Engineer: The target is a baseplate assembly protein from Pseudomonadota: MTGLNPDTGRAIDPRSDEYVILSATDVLTTPIGSRVMLRAYGSHLSDLVDQPNTPITRQRLYGATALALLLWHRASRLKSVRLVGEGSSAELQLDLVRTDLPRPRALSMSLPLRAVATRH

The starting design is a 70-residue minibinder: GPEEELFKEDLEDGKVILEYLKYLKESKDPEDRRLWKKRAKKLKKAFKERFPKFKEEFKDFEKEIDEFIQ

Co-folded model of the target and the binder:
Amino acid sequence: MTGLNPDTGRAIDPRSDEYVILSATDVLTTPIGSRVMLRAYGSHLSDLVDQPNTPITRQRLYGATALALLLWHRASRLKSVRLVGEGSSAELQLDLVRTDLPRPRALSMSLPLRAVATRH
Amino acid sequence: GPEEELFKEDLEDGKVILEYLKYLKESKDPEDRRLWKKRAKKLKKAFKERFPKFKEEFKDFEKEIDEFIQ
């Protein structure tokens, strides 16, 4: 999955921001248990985004995101996560720090909640 | 320096993660209850692998994780 651009089919430079965003997206949008040979891979986000938008739900979203990236995305560290927007336009906005380069570098990405809510 | 600041931020995140794992342990969903212990062990391992220079600073949180697993 992470090695080819899904739109063009060309190899993606593993040092590029594009690669980091694609690999982080894969971790966060893969429900835990959905990979047969690696059932622990992924995140709990798909179950959490359906819960009411309360302070405790937001804290759990942060914890689930931080854990998933800590375990499965060593190229970066989570700096912040924010839930923005409402309804069909809701997104998780993430600020990351890349730690796989000679100098640490900030990187921001967004993840539509529809992308994590693809269960069933 | 910048490495120490990243460790301190990740240690704060670790405490939030542990609270999330406590939620999984007590969840009404049996799938969640099945995952918490293995993920707690992985959290501990990930900290040791990512922050070997901060082994002493991690020691108190490591004990907290170990007590949670037991």

How does it sit?

Analyst: All structures and outcomes here come from computation, not from binding measurements. The binder's first helix crosses a target helix bearing Tyr62, Gly63 and Leu67, reaching target Arg77 at one end and His44 and Asp47 at the other. Its second helix covers target Ile32, Leu70 and Leu71.

Engineer: What about E9D+L24Y+L35M+R39H? In the first helix, Glu9 grazes target Lys79 and Leu24 meets target His44. Loop residue Leu35 and second-helix Arg39 share target Ile32, with Arg39 also reaching Leu67.

Analyst: The variant is predicted to be strongly deleterious. Asp9 meets target Arg77, Tyr24 meets target Arg60, and His39 hydrogen-bonds to target His44, which Met35 only brushes. Uncovering Ile32 may contribute.

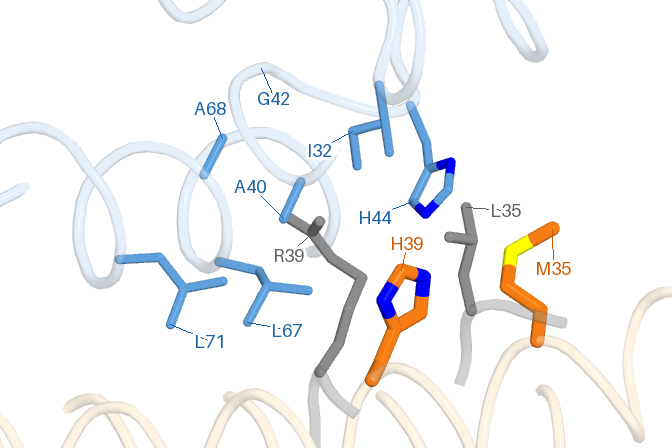
R39H+L35M near target Ile32, His44 and Leu67, with old side chains gray, new ones orange and target residues blue. These views use one predicted model apiece and draw its polar contacts as dashes; some don't hold up in repeat predictions, and the text doesn't count them.

Engineer: And E9V+L24F+D32L+E49Y? Binder Asp32 hydrogen-bonds to target His44, and Glu49 pairs with target Arg74.

Analyst: This is predicted to be highly deleterious. The binder has no reliable placement, so blaming the removal of those polar partners is conjecture.

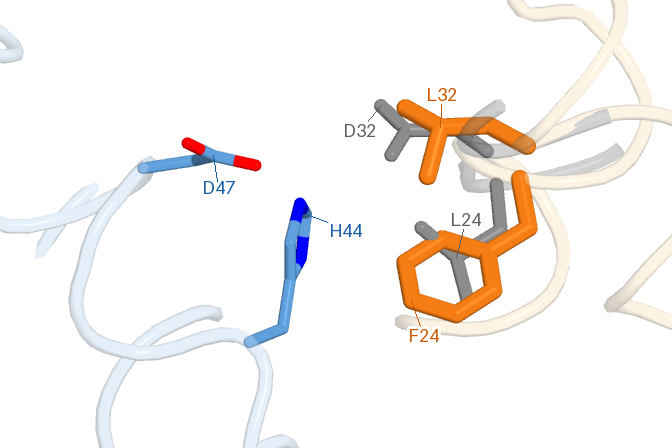
D32L+L24F, overlaid on the earlier pose, near target His44 and Asp47.

Engineer: K42R+E49Y+R50P+F51Y? Second-helix Lys42 and Arg50 rest on target Leu71 and Leu70, respectively, while Phe51 has no lasting contact.

Analyst: It is predicted to be strongly deleterious. Arg42 keeps target Leu71, but Tyr49 loses the salt bridge and Pro50 leaves target Leu70. Proline may also disturb the helix end.

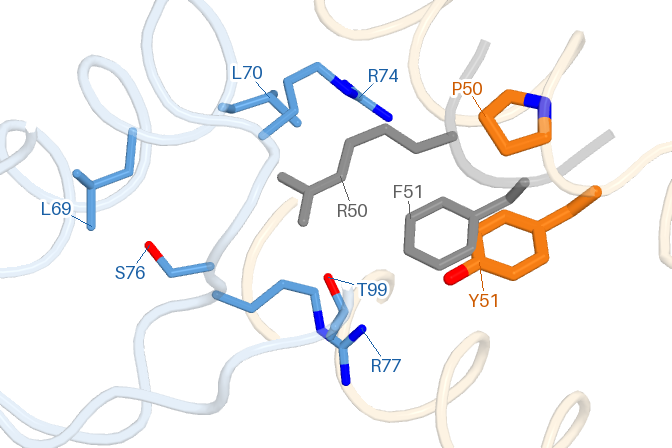
R50P+F51Y near target Leu70, Arg74 and Arg77.

Engineer: What does A46S do alone? Second-helix Ala46 lies against target Leu70.

Analyst: That small change is predicted to be severely deleterious. Ser46 still touches the leucine, but a hydroxyl probably suits this greasy spot poorly, and serine favors helices less than alanine.

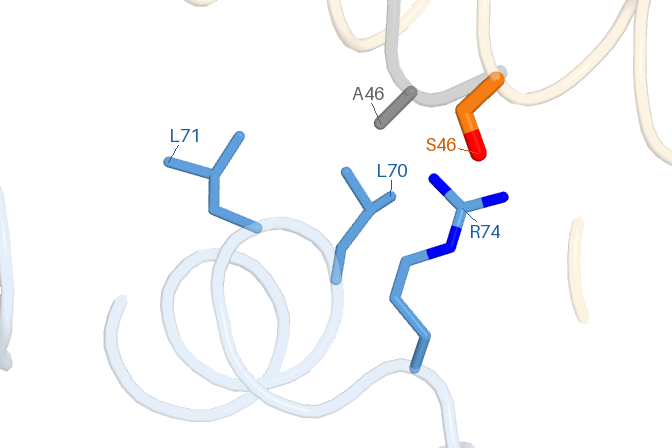
A46S beside target Leu70, Leu71 and Arg74.

Engineer: V16I+L35R+R39D+A46M? This includes first-helix Val16, which touches target Tyr62.

Analyst: The set is predicted to be deleterious. Ile16 keeps that contact, Arg35 pairs with target Asp47, Asp39 hydrogen-bonds to target His44, and Met46 spans target Leu70 and Leu71. Lost packing, including binder Asp13 against target Tyr62, may outweigh these gains.

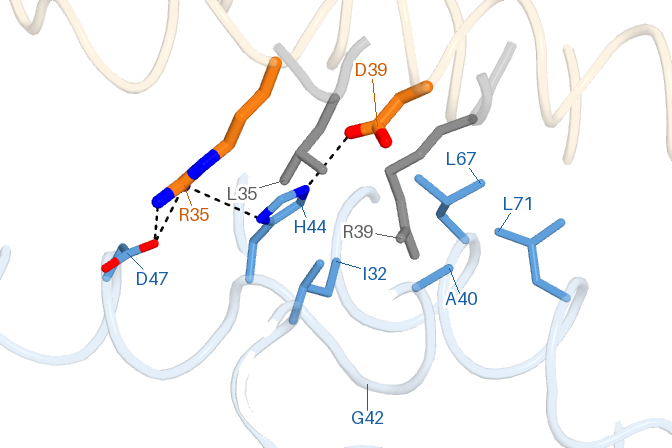
R39D+L35R near target His44, Asp47 and Leu67.

Engineer: I17M+L43M+R50S? Binder Ile17 sits over target Gly63, Ala66 and Leu67, while Leu43 skims the target's nearby leucines.

Analyst: This variant is predicted to be strongly deleterious, and no dependable pose emerges. Ile17's branched shape may matter, but its change is not isolated.

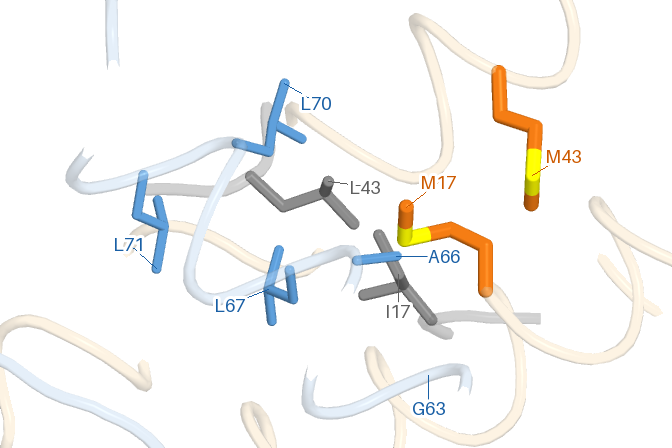
I17M+L43M near target Gly63, Ala66 and Leu67.

Engineer: D10E+L35H+R50G? First-helix Asp10 forms a salt bridge with target Arg77.

Analyst: Together they are predicted to be highly deleterious. Glu10 preserves the bridge, but His35 only grazes target Ile32, and Gly50 gives up target Leu70. Lost packing and glycine's flexibility are plausible causes.

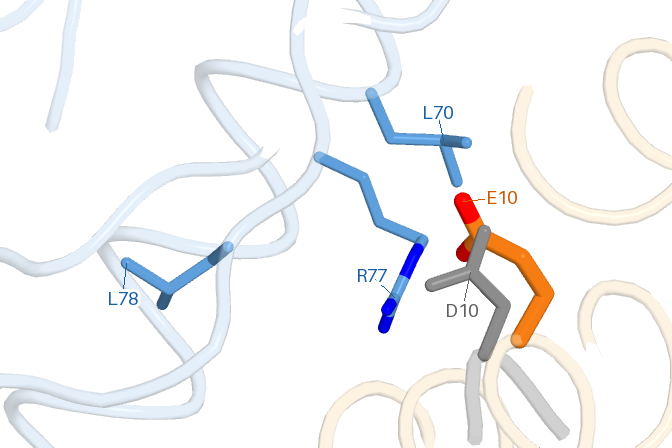
D10E beside target Leu70, Arg77 and Leu78.

Engineer: Y20F+E26K+A46V? Binder Tyr20 hydrogen-bonds to target His44 and covers Gly63, Ala64 and Leu67. Binder Glu26 has no regular partner.

Analyst: The combination is predicted to be beneficial and becomes the working design. Phe20 keeps the packing and adds target Arg60, Val46 stays on target Leu70, and Lys26 remains free. Greasier side chains probably suit these patches, though no single change can take credit.

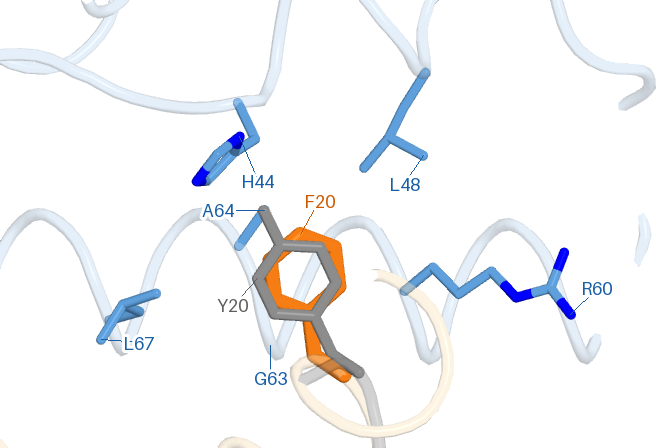
Y20F among target His44, Arg60, Gly63 and Leu67.

Engineer: From there, V16A+Y23D+L35Y? First-helix Tyr23 lies against target Leu48 and Arg60 and hydrogen-bonds to Gln51.

Analyst: It is predicted to be deleterious. Ala16 retains target Tyr62 and Tyr35 meets target Ile32. Asp23 forms a salt bridge with target Arg60, perhaps a poor exchange for the ring's packing.

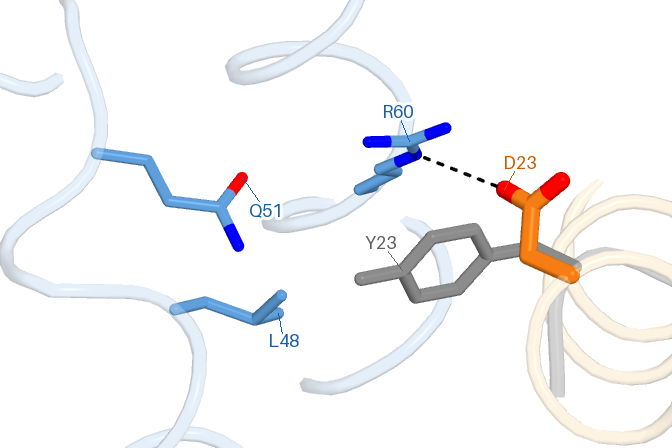
Y23D near target Leu48, Gln51 and Arg60.

Engineer: F20D+L43E+E49R? Binder Phe20 covers the patch around target Gly63, while Leu43 and Glu49 now just brush target Leu70 and Arg74.

Analyst: These are predicted to be severely deleterious, leaving the binder's placement uncertain. Putting charges into nonpolar surroundings is likely costly.

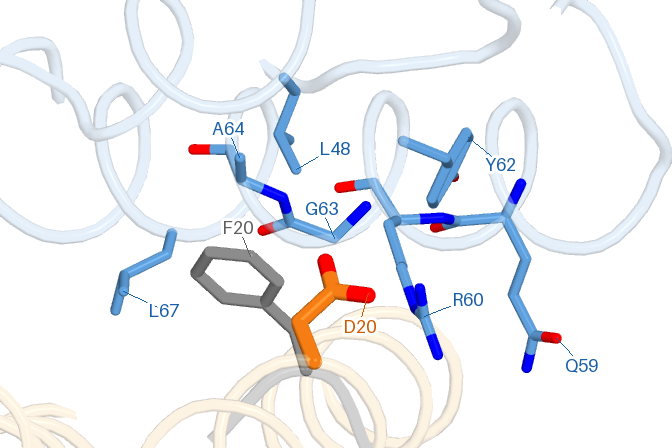
F20D, overlaid on the earlier pose, near target Arg60, Gly63 and Ala64.

Engineer: L24F by itself? Binder Leu24 still touches target His44.

Analyst: The change is predicted to be strongly deleterious. Phe24 keeps that contact and adds target Asp47, so the contacts do not explain the drop.

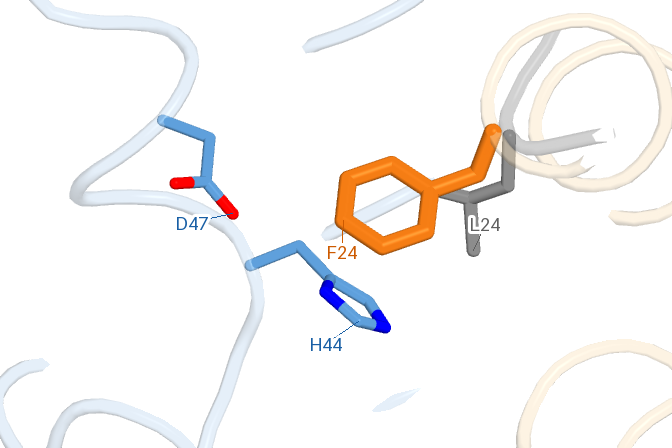
L24F beside target His44 and Asp47.

Engineer: L6F+Y23K+L24W? Binder Leu6 leans on target Arg77, and the other two cover target Leu48, Arg60 and His44.

Analyst: This is predicted to be highly deleterious, with no trustworthy pose. Lys23 might repel target Arg60, or the larger rings might fit badly.

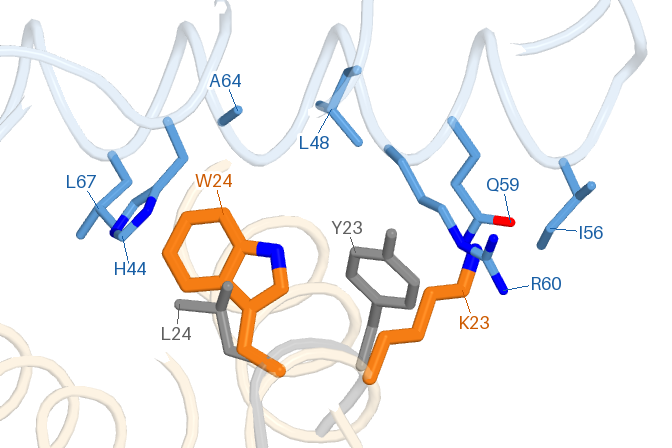
Y23K+L24W, overlaid on the earlier pose, near target His44, Leu48 and Arg60.

Engineer: What about D10E alone, at the salt bridge to target Arg77?

Analyst: It is predicted to be neutral, so the working design keeps Asp10. Glu10 makes the same bridge, suggesting that either acid serves and that its earlier companions caused that variant's decline.

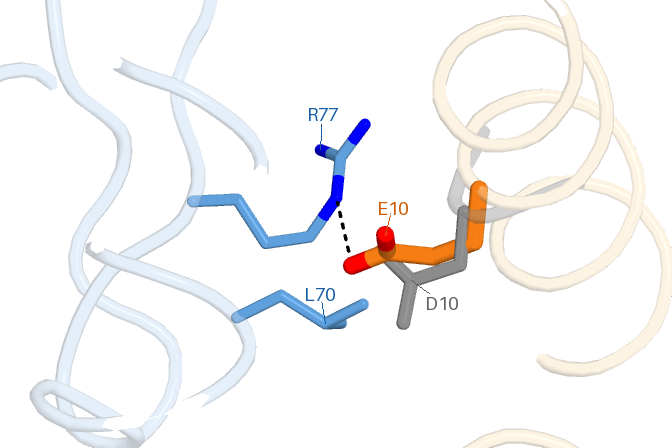
D10E near target Leu70 and Arg77.

Engineer: K42M? Binder Lys42 rests on target Leu71.

Analyst: This change is predicted to be beneficial and is carried forward. Met42 reaches target Ala40 and Trp72 as well as Leu71. An uncharged, flexible chain probably fits that hydrophobic cluster better.

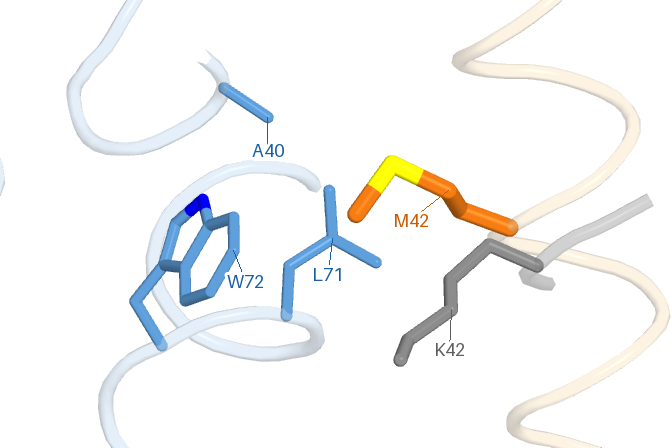
K42M among target Ala40, Leu71 and Trp72.

Engineer: Y23W+L24Y+L35N+R39Y? Binder Tyr23 and Leu24 have their original contacts. Binder Leu35 and Arg39 both now meet target Ile32 and His44, and the arginine also reaches Ala40 and Leu67.

Analyst: The variant is predicted to be beneficial, and all its changes join the working design. Tyr39 spreads over target Ile32, Ala40, His44, Leu67 and Leu71, retaining a hydrogen bond to Ala40's backbone. Trp23 keeps target Leu48 and Arg60, while Asn35 disengages. Tyr24 touches target His44 and Asp47, and binder Lys28 gains a salt bridge to that aspartate. Broader aromatic packing may help, but L24Y also appears in a much poorer variant, so context seems important.

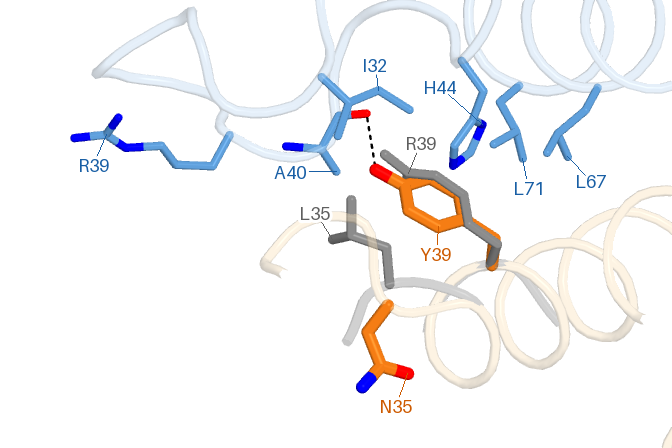
Binder R39Y+L35N near target Ile32, Ala40, His44 and Leu71.

Engineer: Then Y24E, replacing the ring against target His44 and Asp47?

Analyst: That is predicted to be strongly deleterious. Glu24 hydrogen-bonds to the histidine, but binder Lys28 loses its salt bridge. Extra negative charge near target Asp47 is a likely cause.

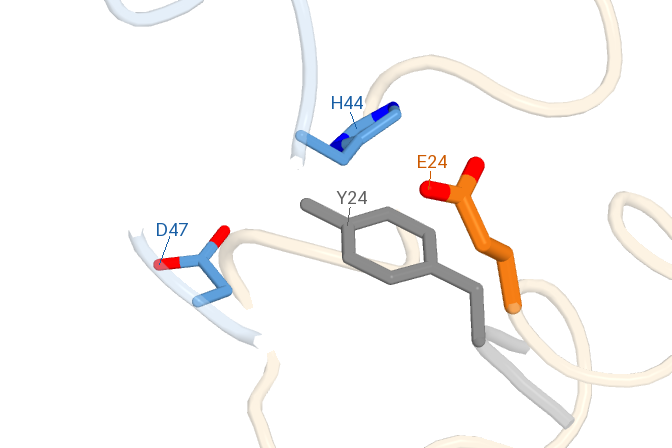
Y24E beside target His44 and Asp47.

Engineer: E9Q+D13E+F20W+R50D? Binder Glu9 now pairs with target Arg77 and Lys79, Asp13 hydrogen-bonds to target Tyr62, Phe20 covers target Gly63 and Ala64, and Arg50 hydrogen-bonds to target Leu70's backbone.

Analyst: The set is predicted to be severely deleterious, and no convincing arrangement results. Tryptophan may be too bulky here, and glutamine cannot form salt bridges, but the causes cannot be separated.

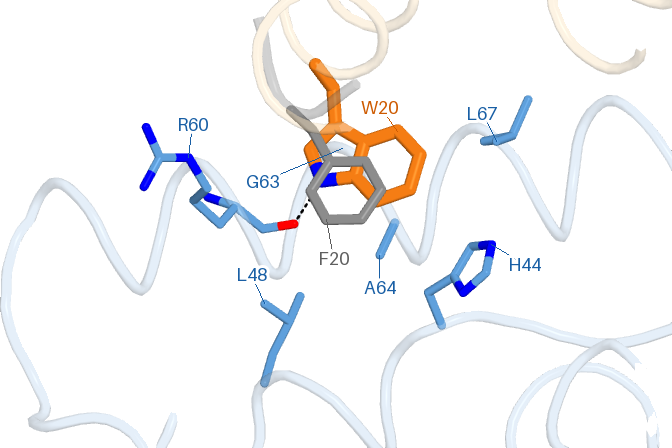
F20W among target His44, Leu48, Arg60 and Gly63.

Engineer: Which design comes out best overall?

Analyst: The one carrying Y20F+Y23W+L24Y+E26K+L35N+R39Y+K42M+A46V is predicted to be far better than the start, with a confidently modelled interface: GPEEELFKEDLEDGKVILEFLKWYKKSKDPEDRRNWKKYAKMLKKVFKERFPKFKEEFKDFEKEIDEFIQ

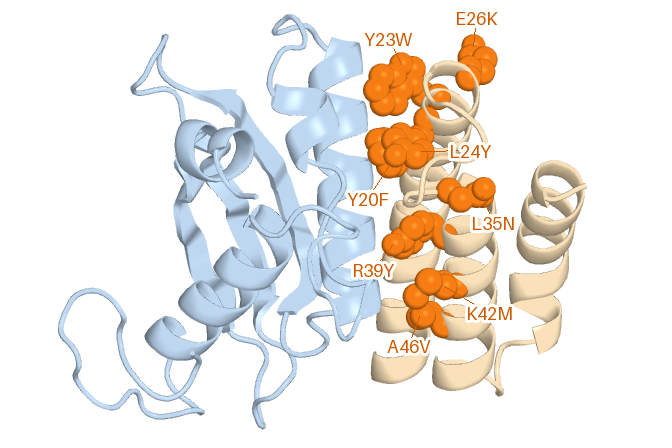
The whole final complex, with the target pale blue, the binder pale orange and side chains that differ from the start as orange spheres.

Engineer: What does this target want from a binder?

Analyst: The predictions favor a hydrophobic center. On the first helix, Ile17 and Phe20 cover the small target residues around Gly63, Val16 meets target Tyr62, and an aromatic at 23 lies on target Leu48 and Arg60. On the second, Tyr39 spans target Ile32 and Leu71, and a compact nonpolar residue at 46 meets target Leu70. Met42, against target Ala40, Leu71 and Trp72, is the only gain traced to a single change.

Around that center, they favor polar partners: acids at 9 and 10 for target Arg77, Asp13 for target Tyr62, Lys28 for target Asp47, and Arg50 for target Leu70's backbone.

Single changes argue against serine at 46 and against phenylalanine or glutamate at 24, where the best design has tyrosine. Less certainly, combined changes argue against charges at 20, 23 or 43, and against replacing Arg50.